The target is a GCN5-related N-acetyltransferase from Haliscomenobacter: MITFRTASPQDEAAIAQLHAESWQKHYRGIFSDEYLDQQVVKERAEVWAERFAHPLESRHLILAENEGQLCGFACIELNEDPVFGTLLDNLHVSSHVQGQGIGAQLMQRAAQLAEAQHPGIGFYLWVLEENHKARMFYELMGAIIQEAVPHDNPDGGTSMVCRCIWHRTADVYKR

The starting binder is an antibody Fv: VH: EVQLVESGGGLVQPGGSLRLSCAASGFTFGVGGMTWVRQAPGKGLEWVSVIWFLEGPFYADSVKGRFTISRHNSKNTLFLQMNSLRAEDTAVYYCARSQVKRGMNVWGQGTTVTVSS VL: DIQMTQSPSSLSASVGDRVTITCRASQSNSNGLNWYQQKPGKAPKLLIFADSKLQTGAPSRFSGSGSGTDFTLTISSLQPEDFATYYCQQSHGFLRLTFGQGTKLEIK

Here is the predicted structure of the unmutated complex.
């Protein structure tokens, strides 16, 4: 049974691990093997340690658990962009439970929280242009590709990223 | 040509607020990171804050909770909202473009903030 | 907390001298160490990135070396325009950027 809840400080290590494992799996061939194999685990642990040590009121984490074990999370930054609204900063689901709609449920719950806090603004994310599966998922959820720009990757390389938008946050979860 | 130009510095009393701007030209704003670095009179460089394209903002401990970094990508402008200013915030404030493995390779000329009664 | 310690804090040298400046990080990291030059009244300028790579437009008399926690900036033959303050700096993933306290290089 999949359950959802707000993160607490005790979840830091599990979130960091899932984030790193997701990048190691899904960004293979986009980020360098050196970065993914030797750096990403420590880097993600450091990022999440900082985020939990110095929380922001605008940052919200929603977790998905399968029988008490973390299997997905979503991280949003409320009202992050004055034009595009709330940023979905992270959406990751464990490979062991993919195909059960957990990503859609996390994103919809995050959007519901965002709409409650900031009614009537937009919702957006960035996705690697080469991540065709993620792009398809967001477009099926109703996102529009608004622009594509180069991005300096954590491995020192450059990739194109697409801005995916919903004009209204509520469009993420309606229907 | 890539350029960064800071503005918004001035004289402000302790406890006051000030908003700095950094206008970027010659590159697509939002690629990589944008950084504020300050330098108090006669002192060394001190990192203040960074905002990364895909990672959100991070702050030095000395300014956390008082300063907010933000950007307006369509206007190629970076901001630093400084609240609850203290005398030790007196400095020249530089904006810089940051890249993860390449340091801060483009710098503005700086804008001066003086916090004094 | 990550700390960067430069040695010496100041140094006097003559044109033509070989100069070394050291930087010690309290922790190692994989993002590399960068070196900056700053002249009075000017913004800093990147000289060296990723420990030893020369930034485009920087003079070839500047070189960086070291690894782990101990790094060195070398000027092989000091020129009049090299009298400035030098800073080392590391990025620690996305989290923070840390500068050394600086080394002022003065004409003897």

Binder residues carry the prefix H: (heavy) or L: (light) and are numbered sequentially along each chain; unprefixed residues are the target's. The site combines a charged helical face, where Glu43, Arg44, Glu46, Glu50 and Arg51 surround Val47, with strands and a turn bearing Trp126 and Val149 to Gly156. Every verdict on binding, like every structure, comes from computation rather than measurement. Each mutant is built on and compared with the incumbent, the best design so far.

The first mutant is H:p.Lys101Gln + L:p.Ser28Ile + L:p.Phe94Leu. H:Lys101 hydrogen-bonds to Gln39 and touches Asp155 and Gly156, L:Ser28 has no lasting contact, and L:Phe94 meets Glu43, Arg44 and Pro154. It is predicted to bind much like the incumbent. H:Gln101 keeps only Gly156, L:Ile28 remains unengaged, and L:Leu94 keeps Pro154 and makes a backbone hydrogen bond to Glu43. The pose shifts, perhaps offsetting the losses, and the starting design stays.

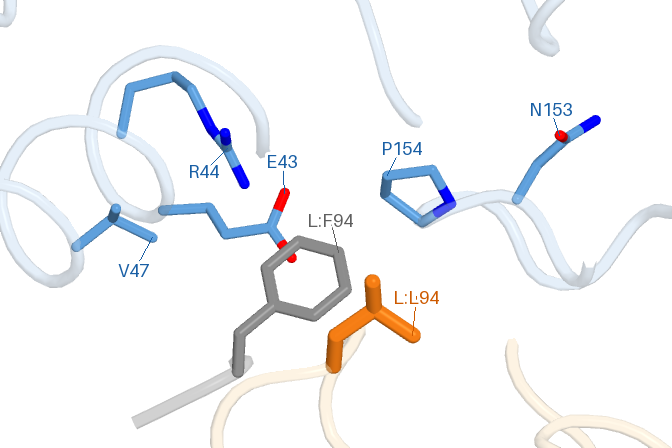
L:p.Phe94Leu near Glu43, Arg44 and Pro154, with the old side chain gray, the new orange and target residues blue. In every panel, a dashed line is a polar contact in that particular model; the text follows the consensus of the predictions, so the two can differ.

L:p.Leu95Met alters a CDR-L3 leucine lying across Glu46, Val47 and Glu50. In short, the prediction is worse binding. Methionine loses Val47, and the H:Glu55 salt bridge to Arg51 disappears. A flexible, unbranched chain may fit this helix less well.

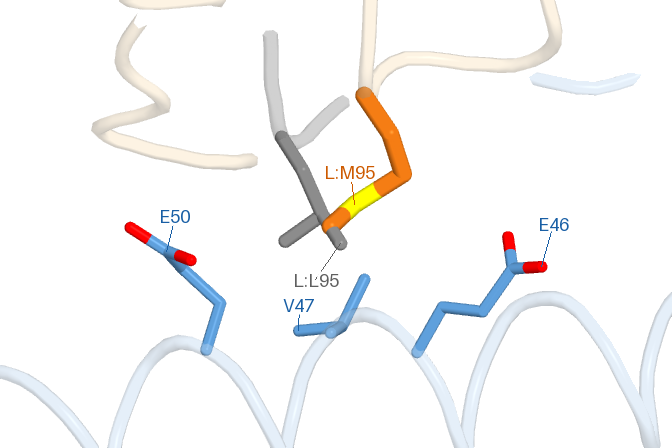
L:p.Leu95Met beside Glu46, Val47 and Glu50.

H:p.Pro57Leu replaces a CDR-H2 proline with no persistent target contact. The edit is expected to make the binder less potent. Leucine only grazes the target's Leu56, while H:Glu55 loses its salt bridges to Arg44 and Arg51, suggesting that proline holds the loop in shape.

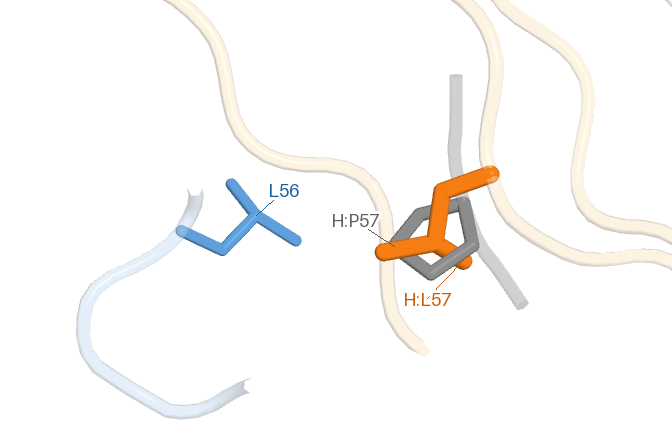
H:p.Pro57Leu beside the target's Leu56.

H:p.Phe53Tyr adds a hydroxyl to a CDR-H2 ring set against Trp126, Val149, His151 and Val161. This mutant is predicted to bind far more loosely. No reliable pose emerges, so its contacts are unknown, but the largely nonpolar patch may lack room or a partner for the hydroxyl.

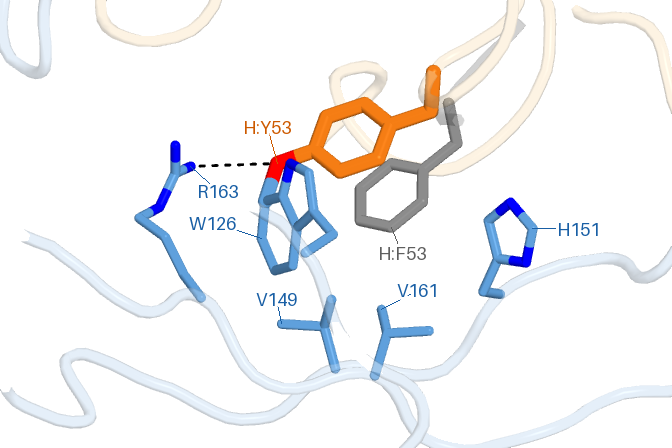
H:p.Phe53Tyr with Trp126, Val149, His151 and Val161.

H:p.Leu54Pro + H:p.Phe58Tyr + L:p.Leu95Phe changes the leucine on Trp126 and His151, the phenylalanine on Glu50, and the leucine on Glu46, Val47 and Glu50. The computed verdict is weaker binding. Those contacts persist and others form, including a hydrogen bond from H:Tyr58 to Arg51, though H:Gln99 loses its bond to Asp152. The contacts neither clearly explain the decline nor single out an edit.

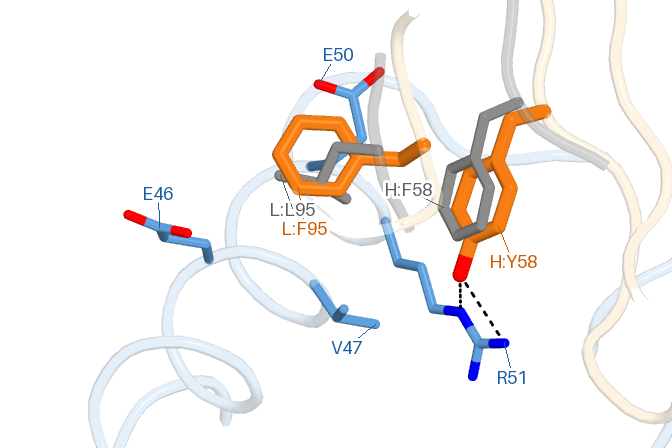
L:p.Leu95Phe and H:p.Phe58Tyr with Glu46, Val47, Glu50 and Arg51.

H:p.Leu54Ser puts a small polar residue where leucine meets Trp126 and His151. The edit is expected to leave binding about equally strong. Serine merely brushes Asp89 and His151, so the leucine's packing appears dispensable. The incumbent is unchanged.

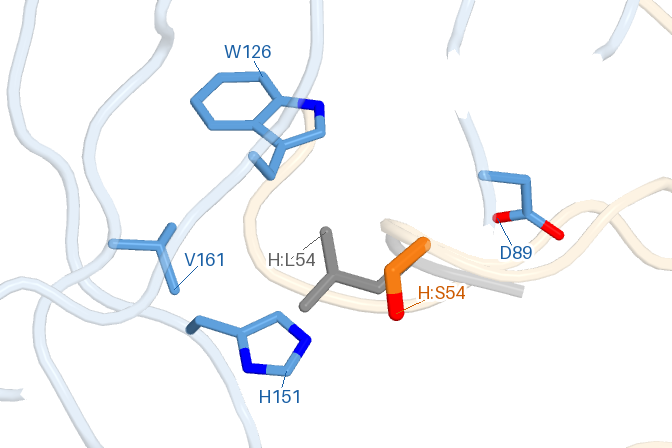
H:p.Leu54Ser near Asp89, Trp126 and His151.

L:p.Leu95Ile moves the branch point of the side chain on Glu46, Val47 and Glu50. This mutant is predicted to bind more tightly and becomes the incumbent. Isoleucine touches the same residues, so contacts alone give no explanation; branching at the β-carbon may seat it more firmly on the helix.

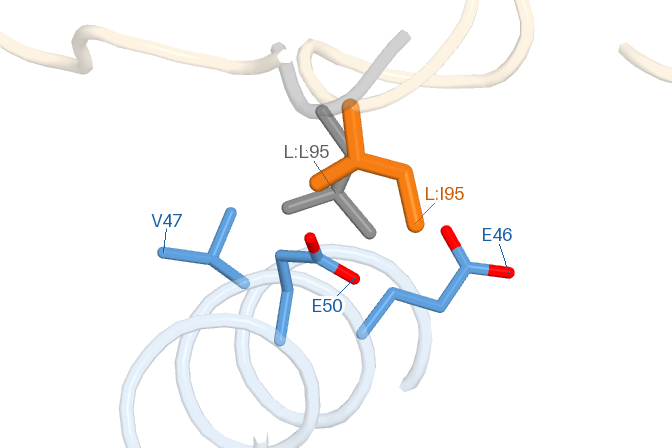
L:p.Leu95Ile beside Glu46, Val47 and Glu50.

H:p.Gln99Arg replaces a CDR-H3 glutamine that now scarcely reaches Asp152. In brief, predicted binding improves, and the edit is carried forward. Arginine lies against Asp152 and forms a salt bridge with it, plausibly because it has both the reach and the complementary charge.

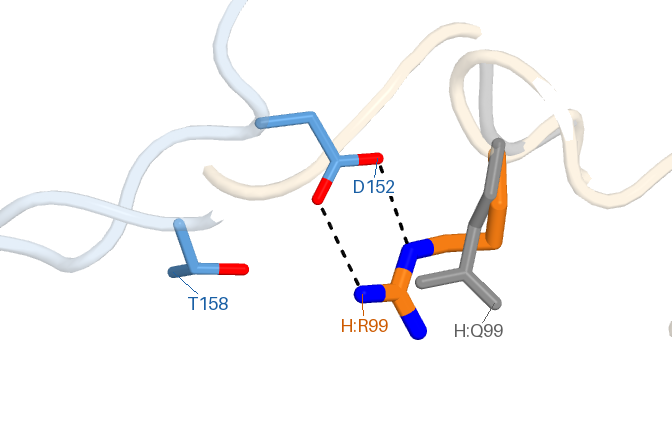
H:p.Gln99Arg near Asp152 and Thr158.

H:p.Phe58Lys exchanges the CDR-H2 ring resting on Glu50 for a positive side chain. The change is expected to weaken binding. Lysine still touches Glu50 but forms no salt bridge, so it probably gives up a broad packing surface for little return.

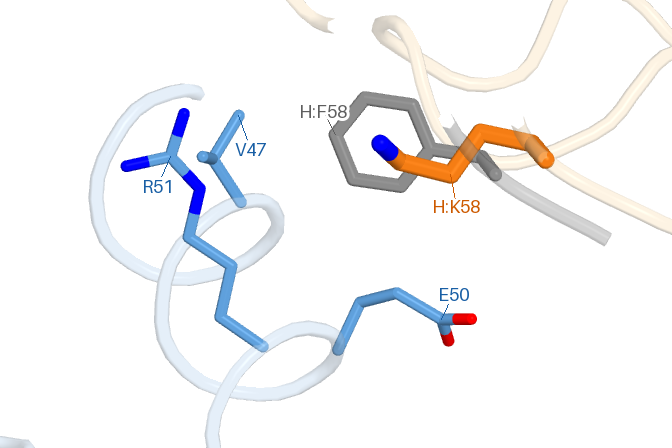
H:p.Phe58Lys near Val47, Glu50 and Arg51.

H:p.Arg99Tyr replaces the arginine paired with Asp152. This mutant is modelled as binding more loosely. Tyrosine keeps the packing but cannot form the salt bridge, which suggests that charge matters here more than bulk.

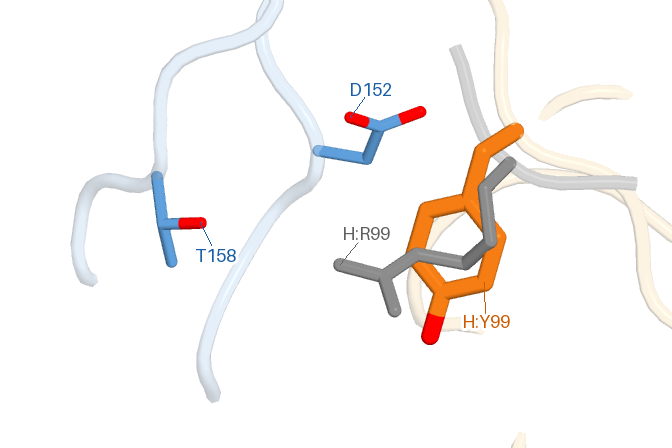
H:p.Arg99Tyr near Asp152 and Thr158.

H:p.Val31Asn + H:p.Val100Thr + L:p.Phe94Ser introduces polar side chains. Beforehand, H:Val31 touches Pro150, H:Val100 meets Asp152 and Pro154 with a backbone hydrogen bond to the former, and L:Phe94 spans Glu43 and Pro154. The prediction is far worse binding. H:Asn31 keeps Pro150, H:Thr100 trades Asp152 for Gly156, and L:Ser94 only skims Glu43. Reduced nonpolar cover around the turn is a plausible cause, although the edits cannot be separated.

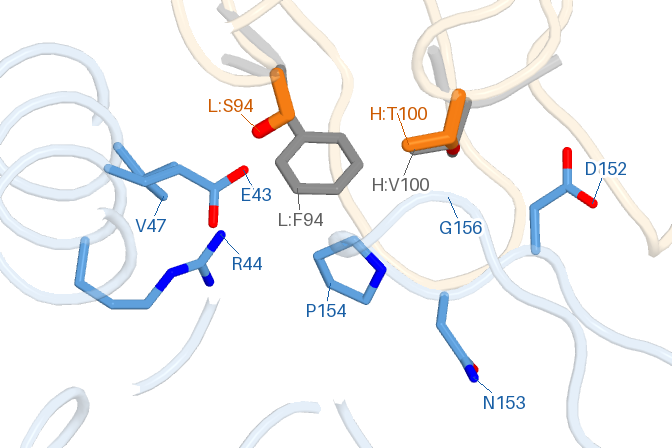
H:p.Val100Thr and L:p.Phe94Ser with Glu43, Asp152, Pro154 and Gly156.

In H:p.Gly30Tyr + H:p.Val31Leu + L:p.Ile95Val, the outgoing CDR-H1 glycine brushes Pro150 and His151, its neighbouring valine touches Pro150, and the isoleucine covers Glu46, Val47 and Glu50. Together the edits are expected to make the binder more potent, and all are kept. H:Tyr30 lies on Trp126 and Val149 and hydrogen-bonds to Arg163, while H:Leu31 spans Pro150, His151 and Asp152. L:Val95, still β-branched, gives up Glu46. Broader coverage of the strands may explain the gain, but no edit is tested alone.

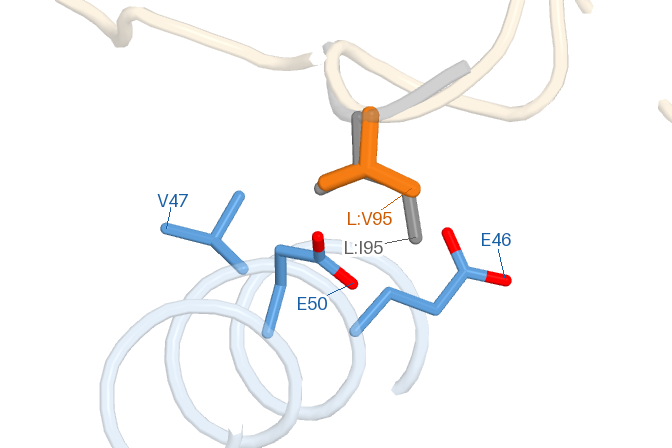
L:p.Ile95Val beside Glu46, Val47 and Glu50.

H:p.Tyr30His + H:p.Arg99Trp + L:p.Phe94Tyr alters the tyrosine engaging Trp126, Val149 and Arg163, the arginine on Asp152, and the phenylalanine on Glu43, Val47 and Pro154. This mutant is predicted to bind less tightly. H:His30 retains only Val149, H:Trp99 touches Asp152 without a salt bridge, and L:Tyr94 preserves the old contacts. The heavy-chain losses seem the likelier cause.

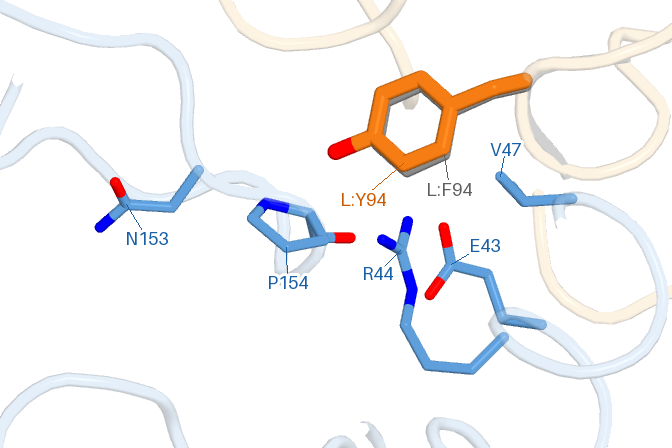
L:p.Phe94Tyr near Glu43, Val47 and Pro154.

L:p.His92Asn replaces a CDR-L3 histidine that rests on Glu46 and hydrogen-bonds to it. In short, little change in binding is predicted, and the incumbent stands. Asparagine hardly reaches Glu46, implying that this hydrogen bond contributes little.

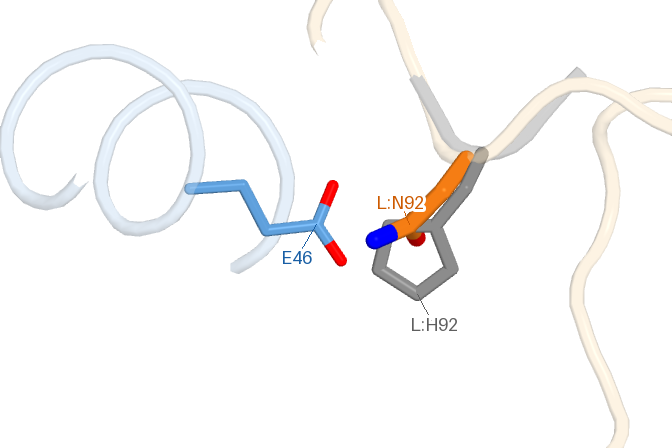
L:p.His92Asn beside Glu46.

The best design carries H:p.Gly30Tyr + H:p.Val31Leu + H:p.Gln99Arg + L:p.Leu95Val, has a confidently modelled interface, and is predicted to bind far better than the start: VH: EVQLVESGGGLVQPGGSLRLSCAASGFTFYLGGMTWVRQAPGKGLEWVSVIWFLEGPFYADSVKGRFTISRHNSKNTLFLQMNSLRAEDTAVYYCARSRVKRGMNVWGQGTTVTVSS VL: DIQMTQSPSSLSASVGDRVTITCRASQSNSNGLNWYQQKPGKAPKLLIFADSKLQTGAPSRFSGSGSGTDFTLTISSLQPEDFATYYCQQSHGFVRLTFGQGTKLEIK

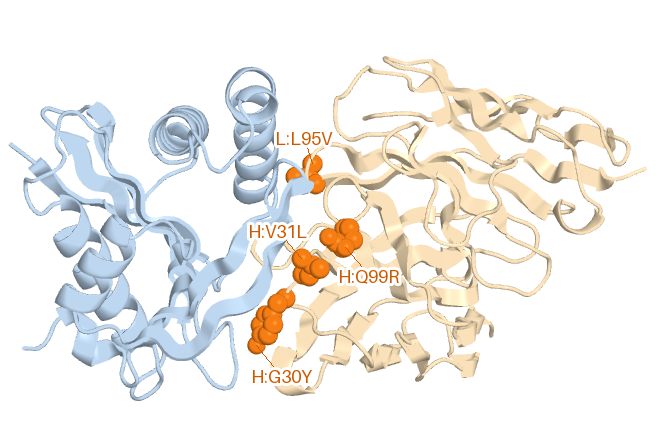
The final complex, with the target pale blue, the binder pale orange and side chains that differ from the start as orange spheres.

On the target's strands, the predictions favor phenylalanine at H:53 against Trp126 and His151, and a long positive side chain, arginine, at H:99 opposite Asp152. On the helix they favor a β-branched hydrophobic residue at L:95 over Val47 and a ring at H:58 on Glu50, with H:Pro57 apparently positioning H:Glu55 near Arg44. Combined edits also support H:Tyr30 and H:Leu31 on the strands and nonpolar residues at H:100 and L:94 around Pro154. H:Lys64 and L:Arg96 form salt bridges with Glu50 but remain untested, whereas H:54 tolerates serine and L:92 asparagine. The predictions argue against tyrosine at H:53, leucine at H:57, lysine at H:58, methionine at L:95, neutral aromatics at H:99, and making H:31, H:100 and L:94 polar together.